The binder in this tutorial covers a patch of helix and loop on a superoxide dismutase from Nitrososphaerota, where aromatic and other nonpolar side chains lie beside charged ones. The binder is a nanobody, with three variable loops (CDR1, CDR2 and CDR3) on a supporting framework. Every structure and outcome here comes from computation, and none from experiment.

Target sequence: MSGEFHPQYISSILSDLSTIPESVRNDVAFFGGGFENHKLFWETMTPKNDGNPGGKLGDSIDVYFDNFENFKKIFSNKAMSIEGSGWCWLVFNQTFNKIEMVITSNQDSPWSIRKIPLLGLDMWEHAYYLKYNNKKSDYIISWWNVVNWDYVENRFSELSD

Starting nanobody: QVQLVESGGGLVQAGGSLRLSCAASGFTLSNSNVWWYRQAPGKEREWVAAIYAIGGRTWYADSVKGRFTISRDNAKNTVYLQMNSLKPEDTAVYYCNVITFSREIGISQYWGQGTQVTVSA

Predicted complex (target, then binder):
């Protein structure tokens, strides 16, 4: 009955693009990455932002970024630094068992660099149409207000043991 | 100029059905997450159902799962909540909430004014 994608299925493909025929690899990376990136982007939004991340994620943010406000500052500055089209990410690095921030170009997925995406911010220019820096920063501020920290925390907790 | 309008509420006997509509103007629902919430007198607003922009996946609160169905008609720029097998405890004002994405204003959140659903025993 189901003819639809499974998220695990696409992430597996993105994790090992070398197994995809070279003639279609770029298209798979672009459309597969775009789907996975946007899916996480929308699934991490909530009308009832509950403030700060807690639990294991909150603890990890404190360890690696000092506190949540500093985390937001560093993330926002990294997102602002993107030229052209790309994404800014909070990821889990399984090799070192730690959270990290990374940038990807175009629709490239963190899965393809062996990082598990936890939270992503779409920084494609058409997403916010930059004529003035104020619109880009206003976009980022607006996004912080809708991040679903319970979702991100649960996702991190399932990975971090 | 941006507006969400709920409609379709009313009085219905237990076991009956209603279909609520959330119609948007000033932006497109195809690029939007849409939630239904409800608020009974003297109670906090509670989540009921969701439909996400990407993939069209739907989610339901346990109290309505199997009885309510959320759907989207992009051509009419409208989201529906089909409510079947209604119970007196479903009596509430039902609100739609939208988080939408526009390059002109970034991420924006809107609430409708609500529509009353009353289920009589």
């Amino acid at each position: 009955m189901s003819g639809e994608f499974h998220p695990q299925y696409i992430s597996s493909i993105l994790s090992d693009l070398s197994t995809i025929p070279e003639s279609v690899r770029n298209d798979v990376a672009f459309f597969g990455g775009g789907f996975e990136n946007h899916k996480l982007f929308w699934e991490t939004m909530t009308p009832k932002n509950d403030g700060n991340p807690g639990g294991k994620l909150g603890d990890s943010i404190d360890v690696y970024f000092d506190n949540f406000e500093n985390f937001k500052k560093i993330f926002s500055n990294k997102a602002m630094s993107i030229e052209g089209s790309g994404w800014c990410w909070l990821v889990f690095n399984q090799t070192f068992n730690k959270i990290e921030m990374v940038i990807t170009s175009n629709q490239d997925s963190p899965w393809s660099i062996r990082k598990i995406p936890l939270l992503g911010l779409d920084m494609w220019e058409h997403a916010y149409y930059l004529k003035y820096n104020n619109k880009k920063s206003d976009y980022i501020i607006s996004w912080w207000n809708v991040v679903n920290w319970d979702y991100v925390e649960n996702r991190f907790s399932e990975l971090s043991d | 100029q941006v507006q969400l309008v709920e409609s379709g509420g009313g009085l219905v006997q237990a076991g009956g059905s209603l279909r609520l509509s959330c119609a948007a103007s000033g932006f497109t629902l195809s690029n939007s997450n849409v939630w239904w919430y409800r608020q009974a007198p003297g109670k906090e607003r509670e989540w009921v159902a969701a439909i996400y922009a990407i993939g069209g996946r739907t989610w339901y609160a346990d109290s309505v799962k199997g009885r309510f169905t959320i759907s989207r008609d992009n051509a009419k720029n409208t989201v529906y909540l089909q409510m079947n097998s209604l119970k007196p405890e479903d009596t509430a004002v039902y609100y739609c909430n939208v988080i939408t994405f526009s390059r002109e204003i970034g991420i924006s959140q809107y609430w409708g004014q609500g529509t009353q659903v009353t289920v009589s025993a």

Residues are numbered sequentially along each chain, without an antibody numbering scheme. Each trial alters the template, meaning the best design so far, and is judged against it.

## Trial 1: Y52P

The binder's Y52, in CDR2, only grazes the target's W42. Does Y52P improve predicted recognition of the target?

Result: No, predicted recognition worsens, and the template stays.

The variant cannot be placed on the target with confidence. Losing so faint a contact hardly explains this. Proline restricts the backbone, which may not suit the loop in this particular template.

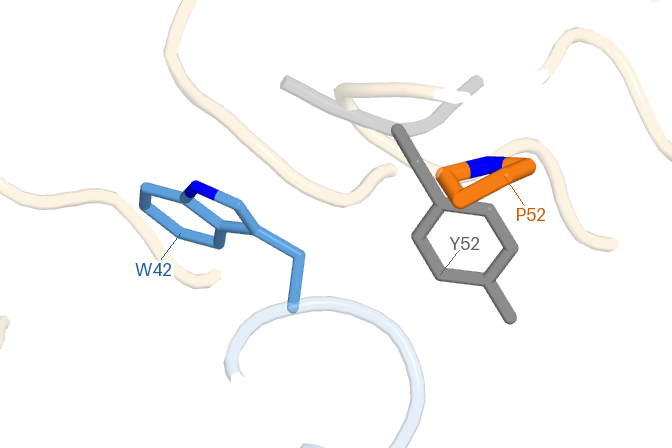
Y52P beside the target's W42, with the old side chain in gray, the new one in orange and target residues in blue. The close-ups each come from a single predicted structure, whose polar contacts are dashed; the text counts only contacts that most of the models share.

## Trial 2: N97V and S102G

In the binder's CDR3, N97 rests against the target's P47, while S102 makes no lasting contact. How does predicted affinity respond to N97V with S102G?

Result: Predicted affinity rises, and both changes enter the template.

V97 still meets P47, and G102 remains free of steady contact. Elsewhere, the binder's I107 reaches the target's S142, and its Q109 forms a hydrogen bond to the backbone of P47. Nonpolar valine plausibly suits a proline ring better than an amide does, and glycine may let the loop settle, but their contributions cannot be separated.

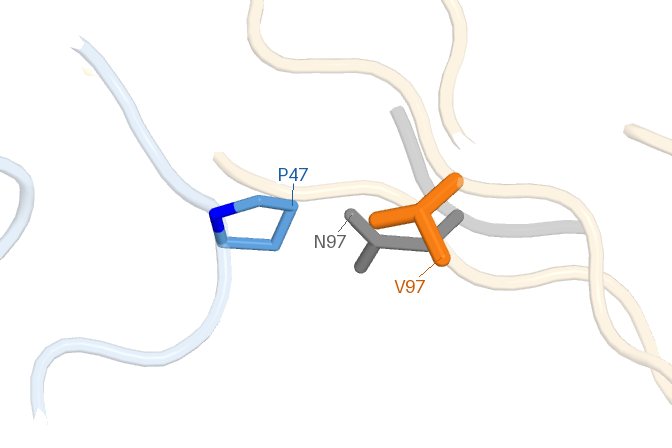
N97V beside the target's P47.

## Trial 3: R57N

The binder's R57, in CDR2, hydrogen-bonds to the backbone of the target's F5 and forms a salt bridge with E43, but also lies near the positive charge of K39. Is the target predicted to be held more firmly after R57N?

Result: No, about as firmly in the model, so the template keeps R57.

N57 only brushes K39 and E43. The loss of arginine's favorable bonds may be offset by relief from charge repulsion.

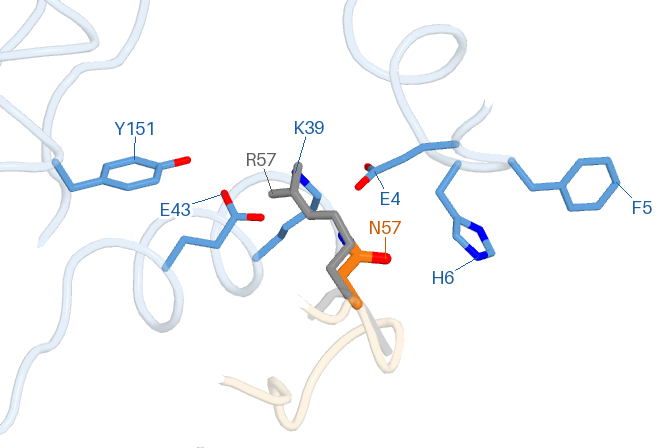
R57N with the target's F5, K39 and E43 among the residues shown.

## Trial 4: N33Q and G106A

The binder's N33, in CDR1, lies against the target's W42 and hydrogen-bonds to its backbone. G106, in CDR3, has no stable contact. How does a variant with N33Q and G106A fare in the prediction?

Result: It fares far worse, and neither change is kept.

No reliable binding arrangement emerges. Glutamine's extra carbon could misplace the amide that bonds to W42, or alanine could restrict a bend that needs glycine. Either change, or both, may be responsible.

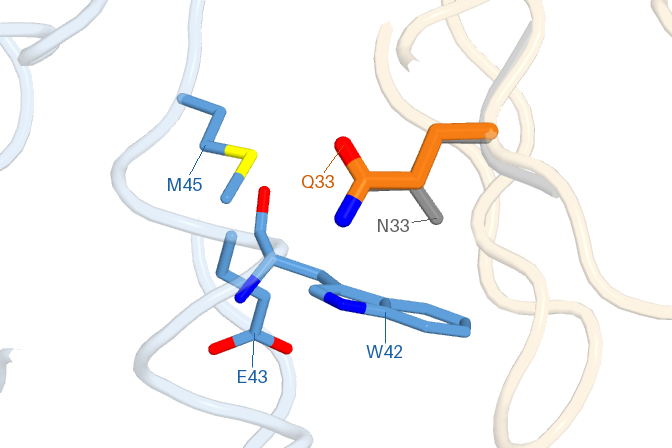
N33Q overlaid on the template's pose, near the target's W42, E43 and M45.

## Trial 5: R57I

The binder's R57 still bonds to the target's F5 and E43, with K39 close by. Does R57I improve or worsen predicted binding?

Result: Neither; it looks neutral, and the template is unchanged.

I57 leans against K39, whose side chain has a nonpolar stretch. Charged, polar and nonpolar residues have now performed alike here, suggesting that this template depends little on position 57.

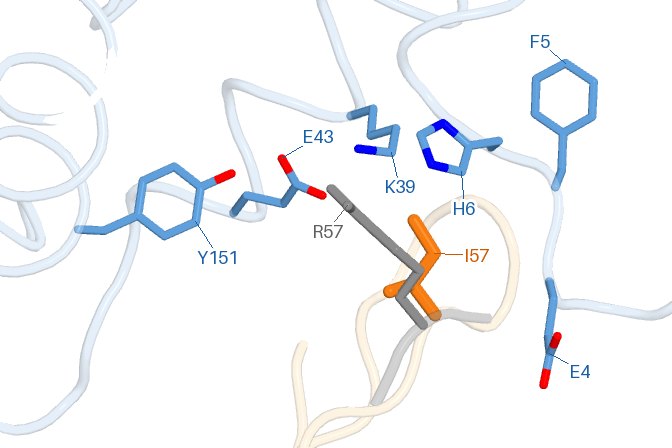
R57I with the target's F5, K39 and E43 among the residues shown.

## Trial 6: W35H

The binder's W35, in CDR1, spreads across the target's loop residues M45, T46 and P47. Does W35H confer better predicted recognition?

Result: No, predicted recognition worsens sharply. W35 stays.

The model finds no convincing placement for the variant. Histidine is aromatic too, but smaller and more polar, so it probably cannot replace the broad face that tryptophan presents to this loop.

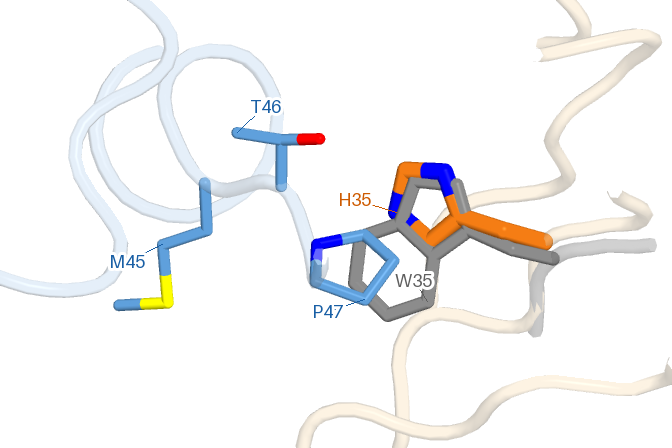
W35H beside the target's M45, T46 and P47.

## Trial 7: G55D and I99Y

The binder's G55, in CDR2, skims the target's F35. Its I99, in CDR3, nestles among M45, T46, P47 and V146. What happens to predicted affinity with G55D and I99Y?

Result: Predicted affinity falls steeply, and both changes are dropped.

The variant's position on the target is uncertain. Tyrosine may be too bulky for the space isoleucine fills, while aspartate adds charge near a nonpolar ring and removes glycine's flexibility. The trial cannot say which matters more.

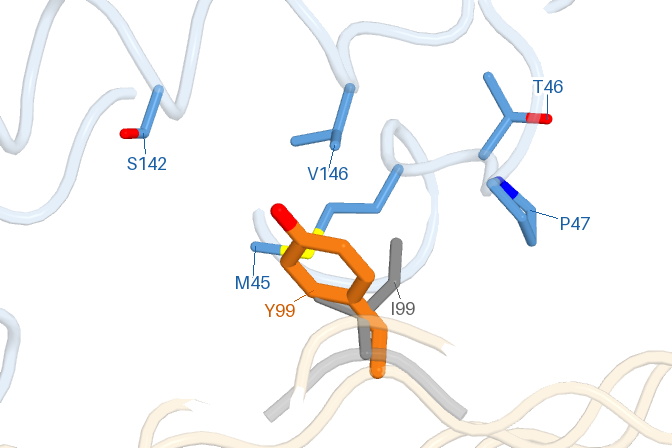
I99Y overlaid on the template's pose, with the target's M45, T46, P47, S142 and V146.

## Trial 8: I107L

The binder's I107, in CDR3, sits against the target's helical residues Y139, S142, W143 and V146. Does I107L leave the modelled complex more firmly bound?

Result: Yes, more firmly in the model, and L107 joins the template.

Leucine keeps W143 and V146, trades Y139 and S142 for M45, and gains a hydrogen bond to the target's Y132 involving the backbone. The two side chains are equal in size, so shape is the likely explanation: leucine branches farther from the backbone and may fit this nonpolar patch more comfortably.

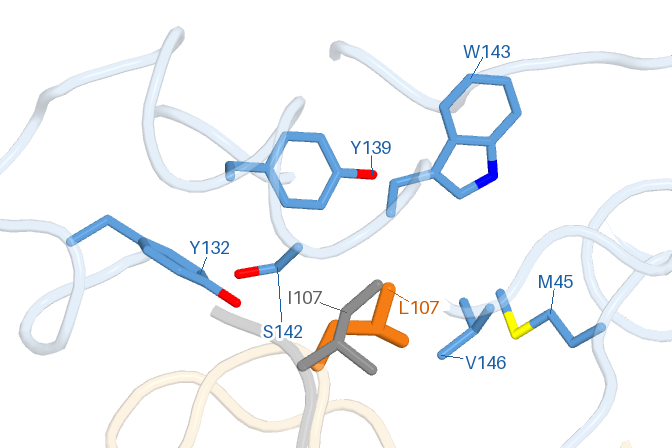
I107L among the target's M45, Y132, Y139, S142, W143 and V146.

## Trial 9: W35Q and Y52H

The binder's W35 covers the target's M45, T46 and P47, and its Y52 now rests on E43. How are W35Q and Y52H together predicted to fare against the template?

Result: They fare far worse, and the template stands.

No trustworthy pose is found. Given the outcome of W35H, losing tryptophan's broad surface is a likely cause, although Y52H may also contribute.

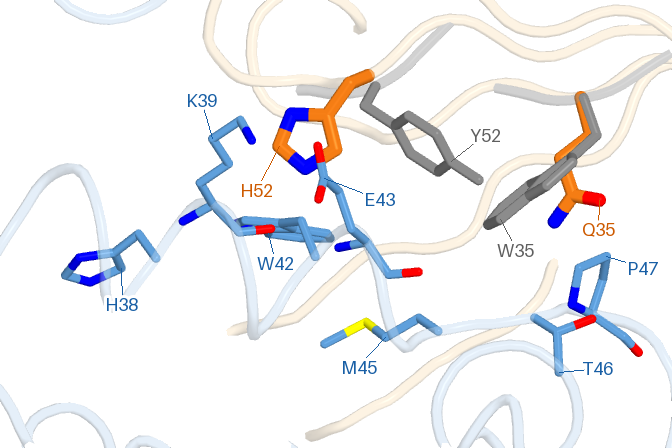
W35Q and Y52H overlaid on the template's pose, near the target's W42, E43, M45, T46 and P47.

## Trial 10: Y52P

The binder's Y52 lies against the target's E43, in a template carrying N97V, S102G and I107L. Does Y52P help or harm predicted binding here?

Result: It improves predicted binding, and P52 is carried forward.

Proline retains the contact with E43. The binder's W59 now meets E43 too, and its L107 reaches Y139. Proline may shape CDR2 usefully once CDR3 sits differently, though the contacts do not establish this. Since the same change lowered predicted binding in trial 1, its value evidently depends on the rest of the binder.

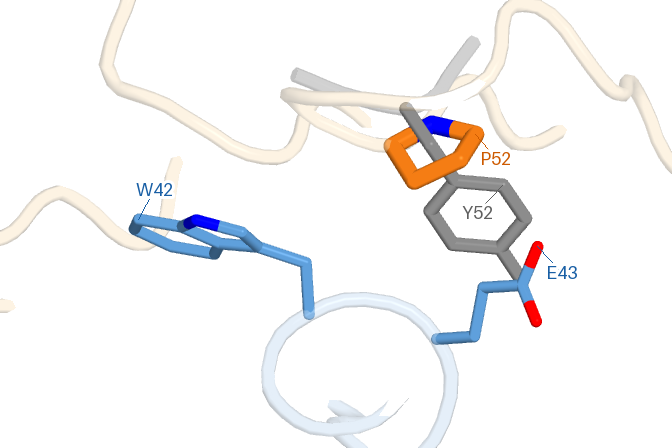
Y52P beside the target's W42 and E43.

## Trial 11: F101R and G106L

In the binder's CDR3, F101 contacts the target's F41, W42, E125, H126 and Y139, while G106 just reaches Y129. Do F101R and G106L improve predicted recognition?

Result: No, predicted recognition is much poorer. Neither is adopted.

The model cannot settle on a dependable pose. Arginine brings charge into a largely aromatic pocket, and leucine adds bulk where there was no side chain. Either could disturb the loop.

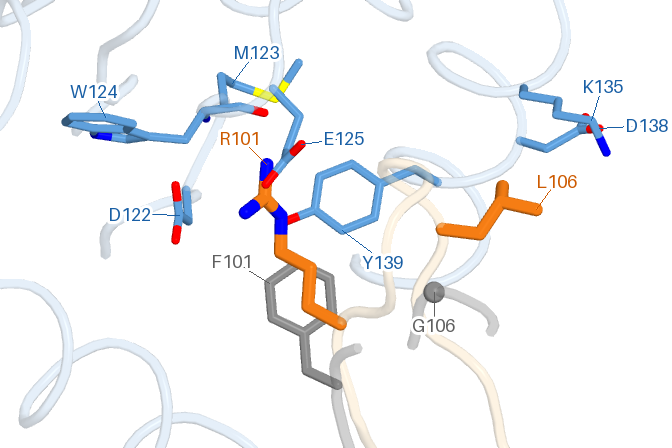
F101R and G106L, with target residues including D122, E125, D138 and Y139.

## Trial 12: I105P and L107F

The binder's I105, in CDR3, makes glancing contact with the target's Y129, and its L107 lies against M45, Y139 and W143. Which way does predicted affinity move with I105P and L107F?

Result: Predicted affinity falls a long way, so the template keeps I105 and L107.

P105 has no consistent contact. F107 retains leucine's partners and adds F41, S142 and V146. The binder's framework residue R45 gains a backbone hydrogen bond with the target's K48, but its F101 loses Y139. The larger ring may crowd F101, or proline may distort the loop. Touching more of the target does not guarantee a better design.

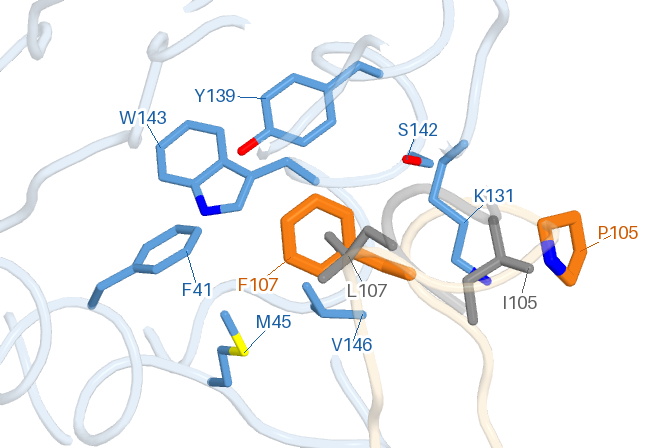
I105P and L107F, with target residues including F41, M45, Y139, W143 and V146.

## Trial 13: I99W and G106P

The binder's I99 fits against the target's M45 and V146, and its G106 lightly touches Y129. Would I99W with G106P be expected to hold the target more firmly?

Result: No, much less firmly in the prediction. Both are set aside.

The variant has no well-defined placement. As with tyrosine, a large ring may overfill position 99, while proline removes much of glycine's backbone freedom. Neither effect is isolated.

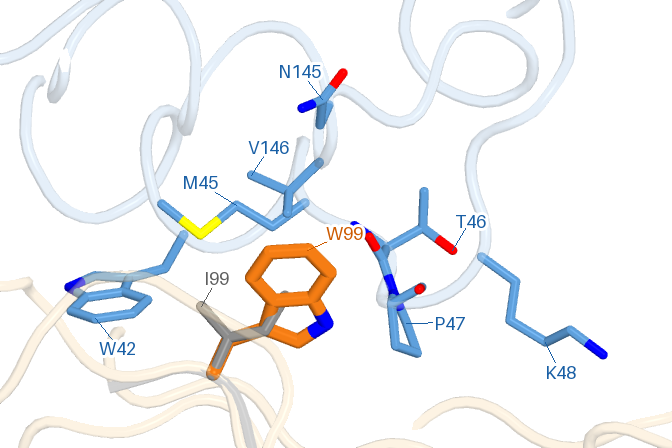
I99W overlaid on the template's pose, near target residues including M45, P47 and V146.

## Trial 14: R57N and F101L

The binder's R57 now scarcely meets the target's E43, and its F101 contacts F41, W42, E125, H126 and Y139. How does the variant with R57N and F101L fare in the model?

Result: It fares better and becomes the template.

N57 hydrogen-bonds to E43, and L101 sits against F41, W42 and A127. The binder's R103 gains a hydrogen bond between its backbone and that of the target's K131, while L107 exchanges Y139 for S142. A smaller nonpolar residue at 101 may let CDR3 seat more closely. R57N was neutral earlier, but in a different template, so F101L cannot take sole credit.

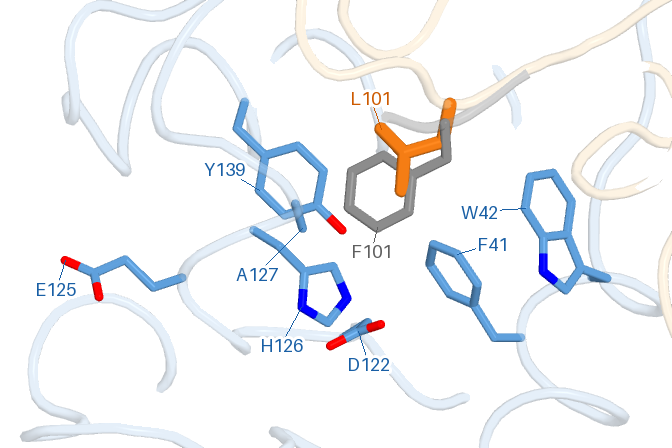
F101L among target residues including F41, W42, A127 and Y139.

## Trial 15: G106R

The binder's G106 lies at the edge of contact with the target's K131 and Y132. Is G106R predicted to strengthen or weaken binding?

Result: It greatly weakens predicted binding, and G106 stays.

R106 forms a salt bridge with the target's D138 and touches S142. The binder's R45 gains a backbone hydrogen bond with K48, and its L101 moves toward H126 and Y139. However, L101 loses W42 and A127, and the binder's I54 also loses W42. A side chain at 106 seems to shift the interface at a cost the salt bridge cannot repay. This fits the poor predictions with alanine, leucine and proline here, although each came with another change.

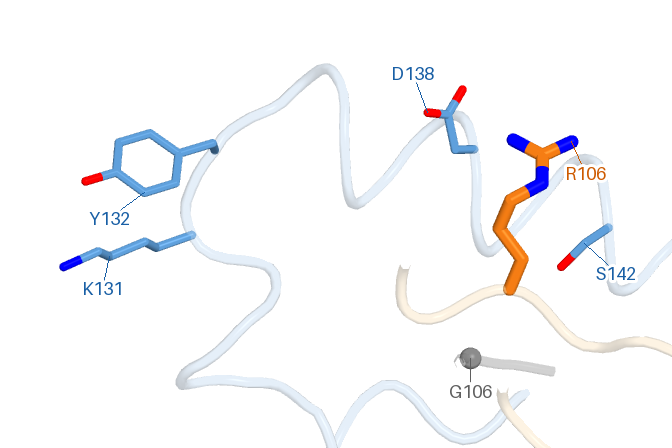
G106R with the target's K131, Y132, D138 and S142.

## What the target wants

The best design comes from trial 14 and carries Y52P, R57N, N97V, F101L, S102G and I107L. Its interface is modelled with confidence, and its predicted binding is far better than that of the starting nanobody.

Final nanobody: QVQLVESGGGLVQAGGSLRLSCAASGFTLSNSNVWWYRQAPGKEREWVAAIPAIGGNTWYADSVKGRFTISRDNAKNTVYLQMNSLKPEDTAVYYCVVITLGREIGLSQYWGQGTQVTVSA

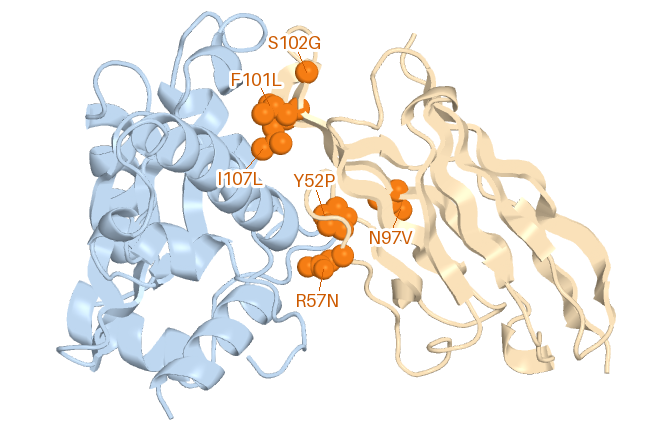
The final complex, with the target in pale blue, the binder in pale orange and side chains that differ from the start as orange spheres.

The predictions favor close nonpolar packing around two target features. At the helical W42, the binder supplies A53, I54 and L101, with N33 bonding to the target's backbone. At the loop from M45 to P47, it supplies the broad ring of W35 along with Y37, V97 and I99. Leucine is favored at binder position 107, against the target's M45 and W143.

Hydrogen bonds complete the modelled interface, linking the binder's N57 to the target's E43, R103 to K131, L107 to Y132 and Q109 to P47. Position 57 appears tolerant, and proline at 52 is favored only in the later template.

The predictions argue most directly against shrinking the binder's W35 or replacing its G106, even to gain a salt bridge. With less certainty, because these changes came in pairs, they also discourage lengthening N33, aspartate at 55, large rings at 99 or 107, positive charge at 101 and proline at 105.